Biochemist: The target is a DUF2283 domain-containing protein from Pseudonocardiaceae: MNSKWPVVEVDNEANAAYIGFSERSGRIASDSIPVRSKQGDVIALLDFGPDGQLLGVELLDARKQVPDALRDRIRYLPAEPPGESS

The starting design is a 92-residue minibinder: SRRDLLFLLTMLRRILFKLQRGEPGGLDPAEVVESARKDFQEAYDELVSKNADPRVVAAMGEAGQEVTAPGLTIEQRIELAKEWIAREEARL

Where do they meet?

Structural biologist: Mainly, the binder's first helix lies across target strands bearing Tyr18, Leu45 and Glu58, and their neighbouring loops. Structures and effects alike come from computing and comparing predicted interfaces, not from measurement.

Biochemist: Where does the binder mutation Thr10Trp land relative to the baseline, our best design so far?

Structural biologist: Far below it in the prediction. Thr10, on the first helix, rests against target Leu60, whereas the variant finds no reliable placement. The indole is probably too bulky.

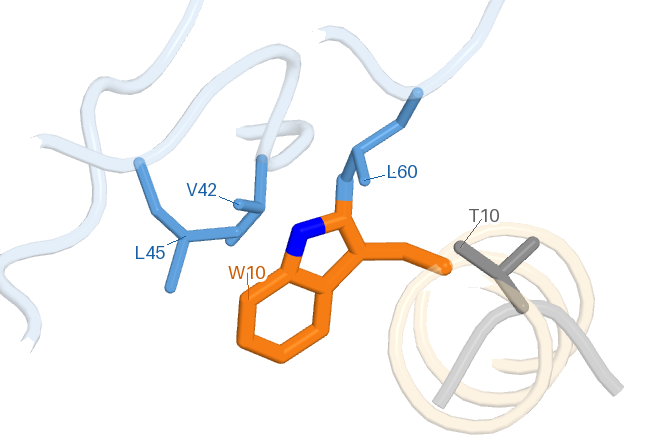
Thr10Trp near target Val42, Leu45 and Leu60, with the old side chain gray, the new one orange and target residues blue. The close-ups each come from a single predicted structure, whose polar contacts are dashed; a bond that most other predictions lack is treated as absent in the text.

Biochemist: With Arg21Gln, would binding suffer?

Structural biologist: Yes, predicted binding suffers badly, and the docking becomes uncertain. Arg21, further along that helix, only grazes target Tyr18, Ser25 and Gly26, which hardly explains so large a loss.

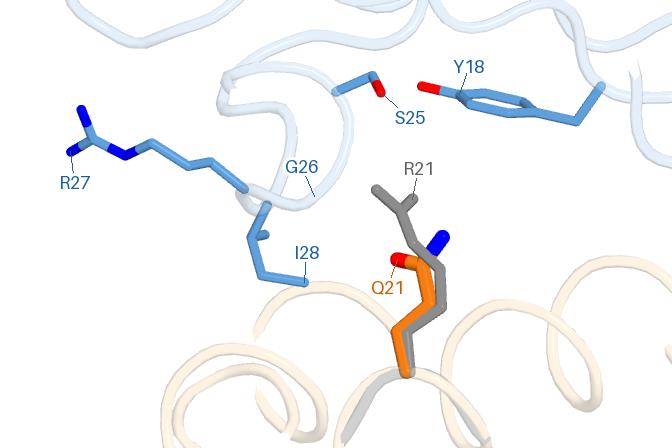
Arg21Gln overlaid on the baseline pose, near target Tyr18, Ser25 and Gly26.

Biochemist: Is the Phe17Leu and Glu46Arg variant a weaker or stronger partner?

Structural biologist: Much weaker, the prediction suggests, with no settled pose. Phe17 lies against target Glu9, Tyr18 and Leu77, while Glu46, on the second helix, pairs with target Arg36. Losing the ring or reversing the charge could be responsible.

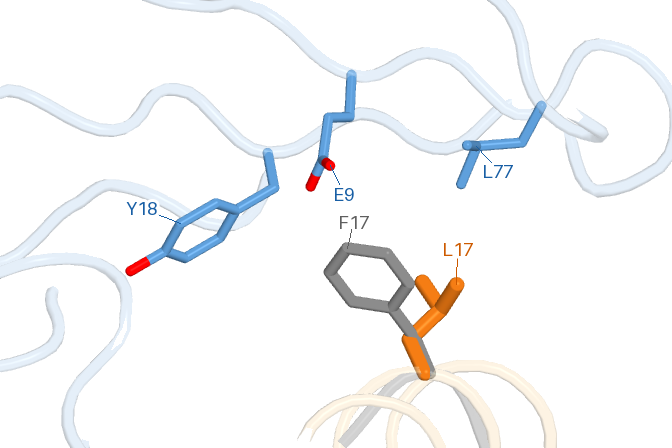
Phe17Leu overlaid on the baseline pose, near target Glu9, Tyr18 and Leu77.

Biochemist: Explain what Glu46Gln does to binding.

Structural biologist: It sharply impairs predicted binding and leaves the pose in doubt. Glutamine is similar in size but neutral, so the salt bridge to target Arg36 seems important.

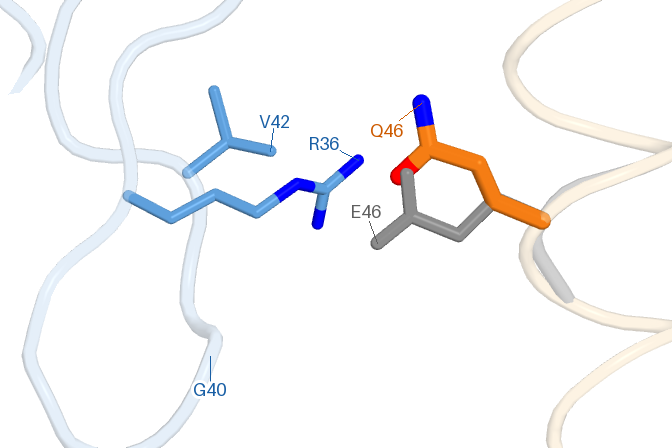
Glu46Gln overlaid on the baseline pose, near target Arg36, Gly40 and Val42.

Biochemist: Where does Arg14Lys with Arg21Lys land?

Structural biologist: Below the baseline, as modelled, without a dependable pose. Arg14, mid-helix, packs against target Leu45 and Glu58 and forms a salt bridge with the latter. Both lysines keep the charge, so reach or hydrogen-bonding geometry may matter at either position.

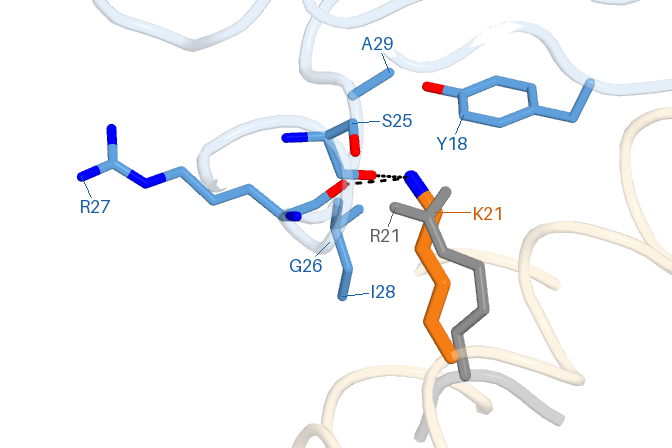
Arg21Lys near target Tyr18, Ser25 and Gly26.

Biochemist: Would binding suffer with Arg14Tyr?

Structural biologist: Yes, heavily, according to the prediction, and no convincing complex emerges. Tyrosine cannot form the salt bridge to target Glu58, and its large ring may fit poorly.

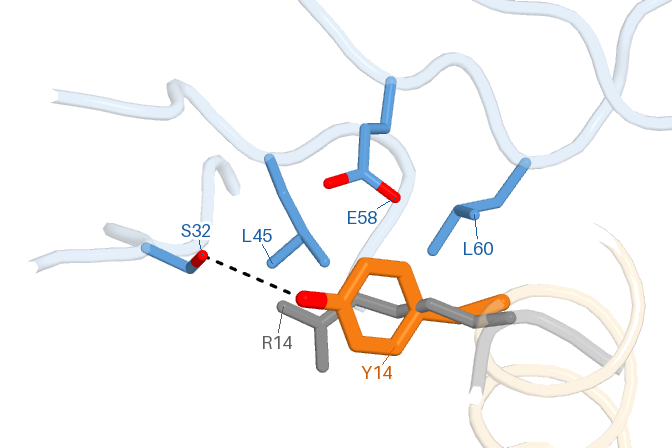
Arg14Tyr near target Leu45, Glu58 and Leu60.

Biochemist: Do Arg13Gln and Phe17Tyr make a weaker or stronger partner?

Structural biologist: A far weaker one is predicted, with uncertain docking. Arg13, on the first helix, leans on target Ala14. Shortening it, or adding a hydroxyl where Phe17 packs, might be the cause.

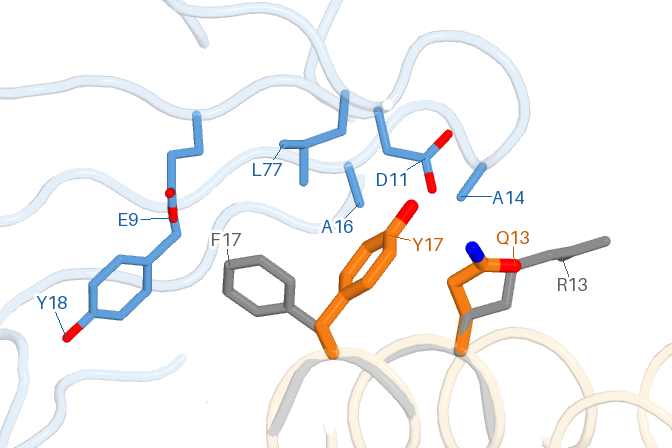
Phe17Tyr and Arg13Gln overlaid on the baseline pose, near target Glu9, Ala14, Tyr18 and Leu77.

Biochemist: What do Arg3Lys and Glu31Ala do?

Structural biologist: They leave predicted binding about unchanged, so neither is kept. At the start of the first helix, lysine preserves the hydrogen bond to the backbone of target Gln39 but loses the salt bridge to target Asp41, which therefore looks dispensable. Position 31, on the second helix, just brushes target Ile28 either way.

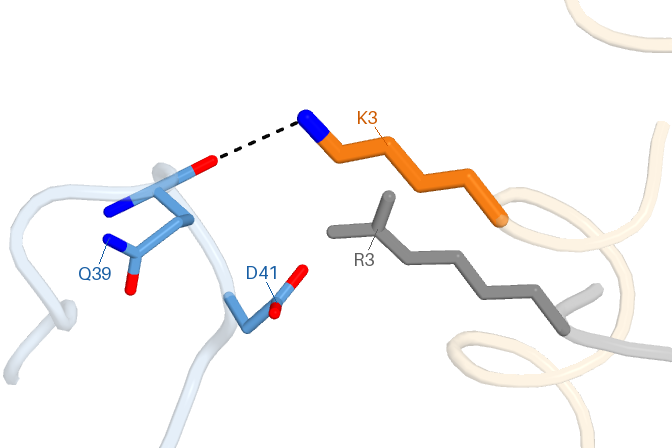
Arg3Lys near target Gln39 and Asp41.

Biochemist: Where does Arg21Ile with Glu31Tyr land?

Structural biologist: Far below the baseline in the prediction, with no trustworthy pose. Both original residues make only glancing contacts, which offer little explanation, though replacing Arg21 again accompanies a loss.

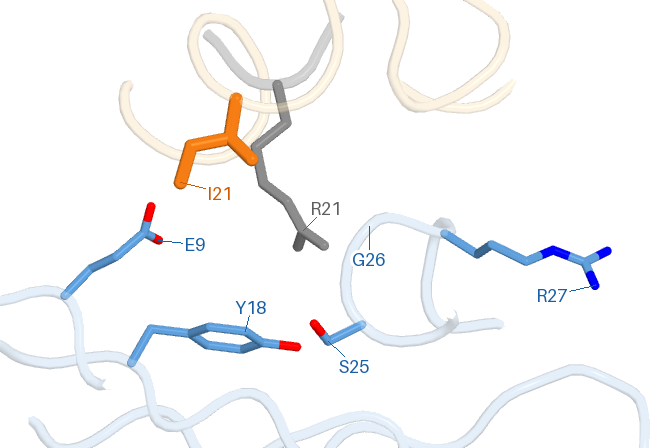
Arg21Ile overlaid on the baseline pose, near target Glu9, Tyr18 and Ser25.

Biochemist: Would Val32Asn with Glu46Lys hurt binding?

Structural biologist: Yes, a severe loss is expected, and the placement is unresolved. Val32, on the second helix, has no lasting target contact. Lys46 would face target Arg36 with like charge, a plausible cause, although Asn32 could disturb the binder itself.

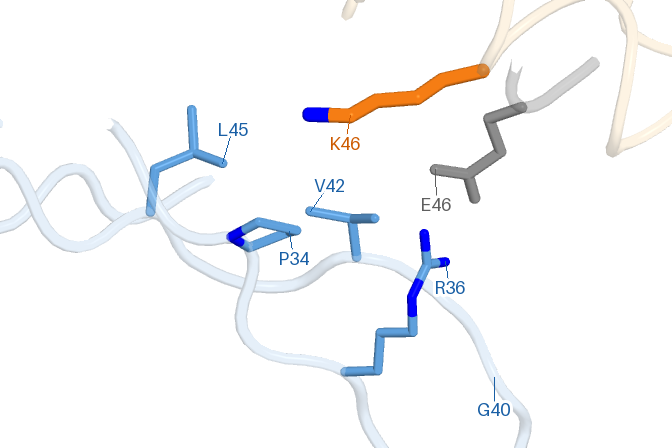
Glu46Lys near target Arg36, Gly40 and Val42.

Biochemist: Is Thr10Tyr with Arg14Lys weaker or stronger?

Structural biologist: Much weaker, as computed, and without a firm pose. A large ring again replaces threonine beside target Leu60, while lysine may engage target Glu58 less well. Their effects cannot be separated.

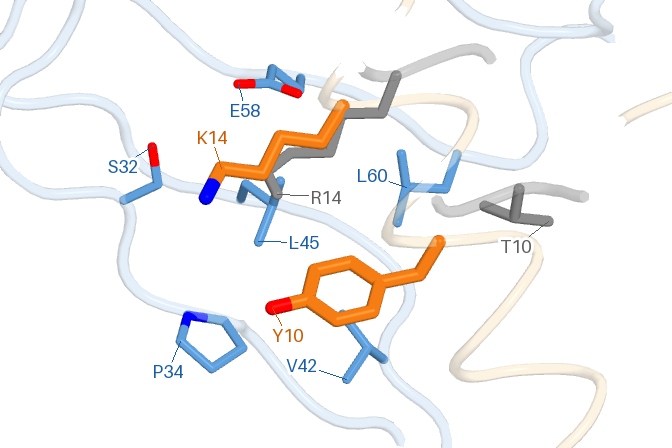
Arg14Lys and Thr10Tyr near target Leu45, Glu58 and Leu60.

Biochemist: Explain what Gln20Lys does.

Structural biologist: It greatly enhances predicted binding and becomes the baseline. Gln20, on the first helix, has no persistent partner. Lysine packs against target Asp11 and Pro78 and forms salt bridges with target Asp11 and Glu13, so its charge apparently suits this acidic patch. Binder Lys82 also gains contact with target Glu13, while binder Leu27 loses touch with target Arg27.

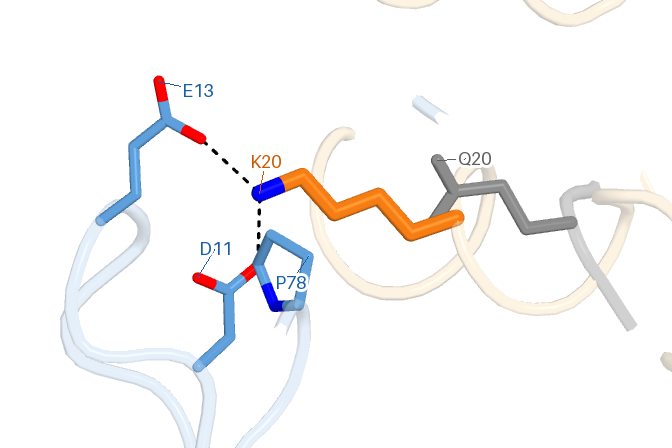
Gln20Lys near target Asp11, Glu13 and Pro78.

Biochemist: Where does Arg14His with Lys20His land against this baseline?

Structural biologist: On par in the prediction, so the baseline stays. His14 retains the packing that Arg14 now has against target Leu45 and Leu60, and hydrogen-bonds to target Glu58. His20 hydrogen-bonds to target Asp11 and Glu13. Such bonds can apparently stand in for the salt bridges.

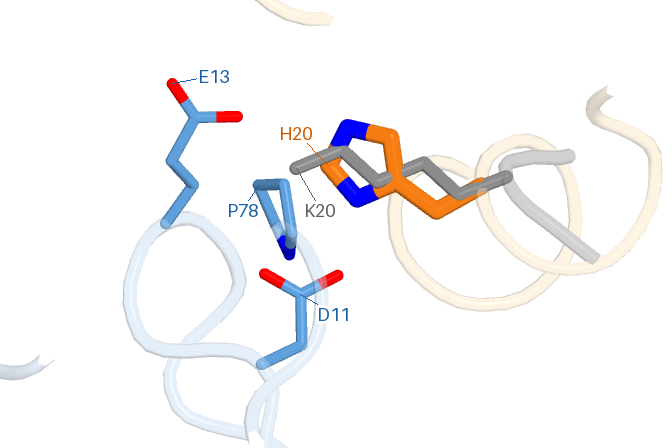
Lys20His near target Asp11, Glu13 and Pro78.

Biochemist: Would binding suffer with Phe17Lys?

Structural biologist: Yes, predicted binding falls steeply, and the docking is no longer credible. In this baseline the ring touches target Glu9, Asp11, Ala16, Ala17, Tyr18 and Leu77. Despite the nearby acids, the spot seems to need a broad nonpolar face.

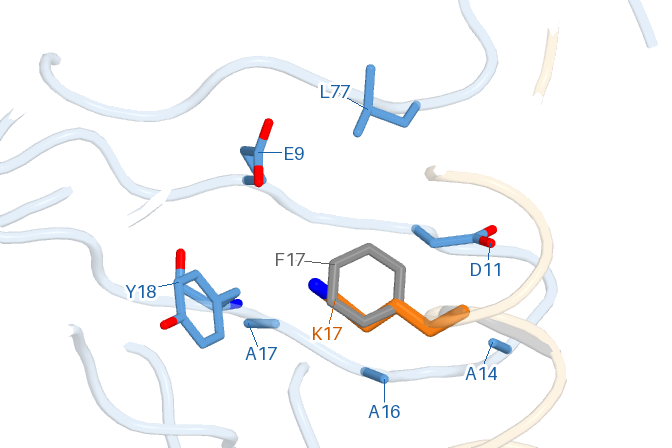
Phe17Lys overlaid on the baseline pose, near target Glu9, Asp11, Ala16, Tyr18 and Leu77.

Biochemist: Do Arg3His and Arg14Tyr make a weaker or stronger partner?

Structural biologist: Far weaker, the prediction indicates. His3 hydrogen-bonds to target Asp41 but lets go of target Gln39. Tyr14 hydrogen-bonds to target Glu58 and packs against target Ala16 and Leu60, but leaves Leu45. Both salt bridges disappear, as does binder Arg21's hydrogen bond to the backbone of target Ser25. Since His14 is tolerated without a salt bridge, tyrosine's shape may be part of the trouble.

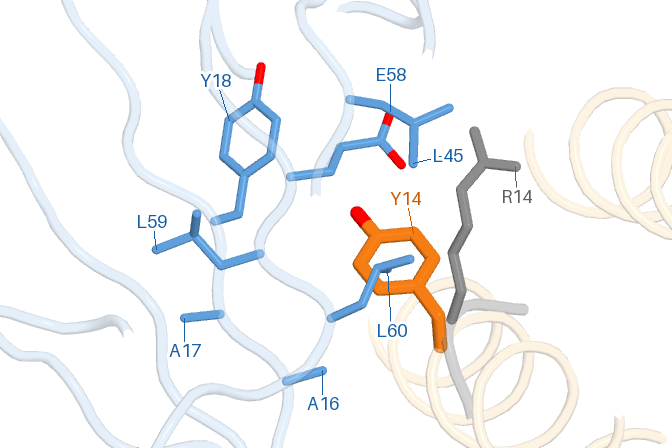
Arg14Tyr near target Ala16, Leu45, Glu58 and Leu60.

Biochemist: What does Glu46Gln do on the Lys20 baseline?

Structural biologist: It impairs predicted binding, though less drastically than before. The complex holds, with a hydrogen bond to target Arg36 replacing the salt bridge. Lys20 may cushion the loss, but the negative charge still seems valuable.

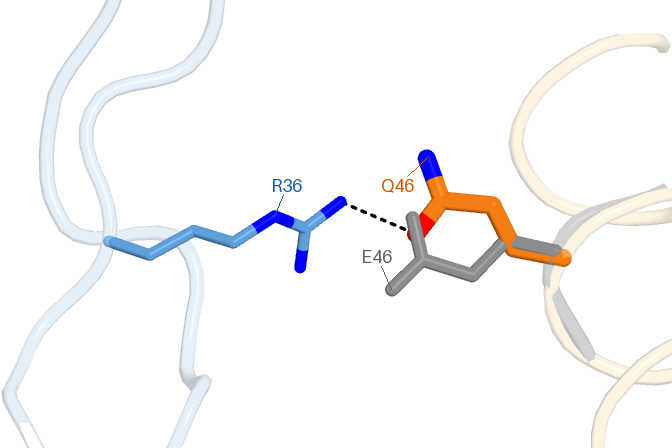
Glu46Gln beside target Arg36.

Biochemist: Where does Gly22Phe with Asp53Pro land?

Structural biologist: Above the baseline in the prediction, so both are kept. Neither position 22, on the first helix, nor 53, in a loop, steadily contacts the target before or after. Binder Ser35 gains contact with target Ile28, and binder Leu27 leaves target Gly26. The binder may be stiffer, but the contacts do not explain the gain or single out either mutation.

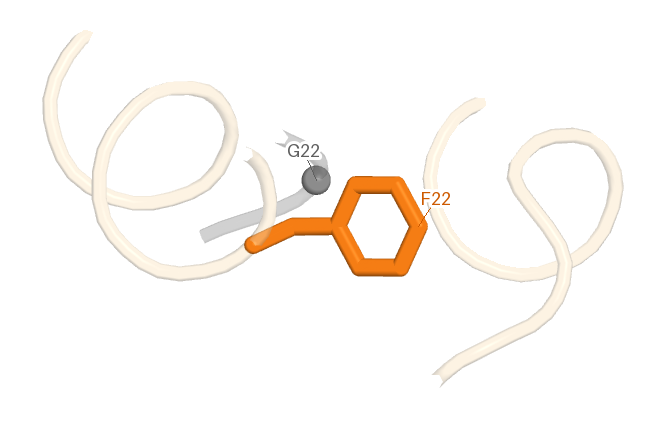
Gly22Phe, with no target residue close enough to be drawn.

Biochemist: Which design is best overall?

Structural biologist: The one carrying Gln20Lys, Gly22Phe and Asp53Pro, predicted to bind far better than the start, with a confidently modelled interface: SRRDLLFLLTMLRRILFKLKRFEPGGLDPAEVVESARKDFQEAYDELVSKNAPPRVVAAMGEAGQEVTAPGLTIEQRIELAKEWIAREEARL

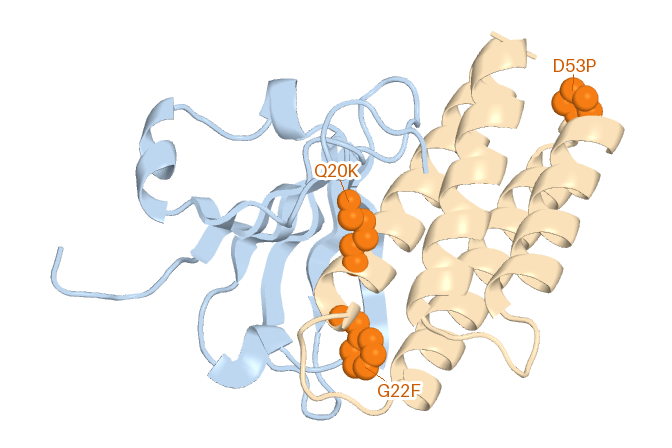
The final complex, with the target pale blue, the binder pale orange and side chains that differ from the start as orange spheres.

Biochemist: What does this target want from a binder?

Structural biologist: The predictions favor a first helix with a nonpolar ring surrounded by basic residues. Phe17 covers the patch around target Tyr18 and Leu77, and compact Thr10 fits against target Leu60. Lys20 engages target Asp11 and Glu13, and Arg14 meets target Glu58, with histidines tolerated at both together. Position 21 favors arginine, which in the final model forms a salt bridge with target Glu9 and contacts target Tyr18 and Ser25. On the second helix, position 46 needs an acid opposite target Arg36.

They disfavor large rings at 10, tyrosine at 14, lysine at 17, replacing Arg21, and neutralizing or reversing the charge at 46.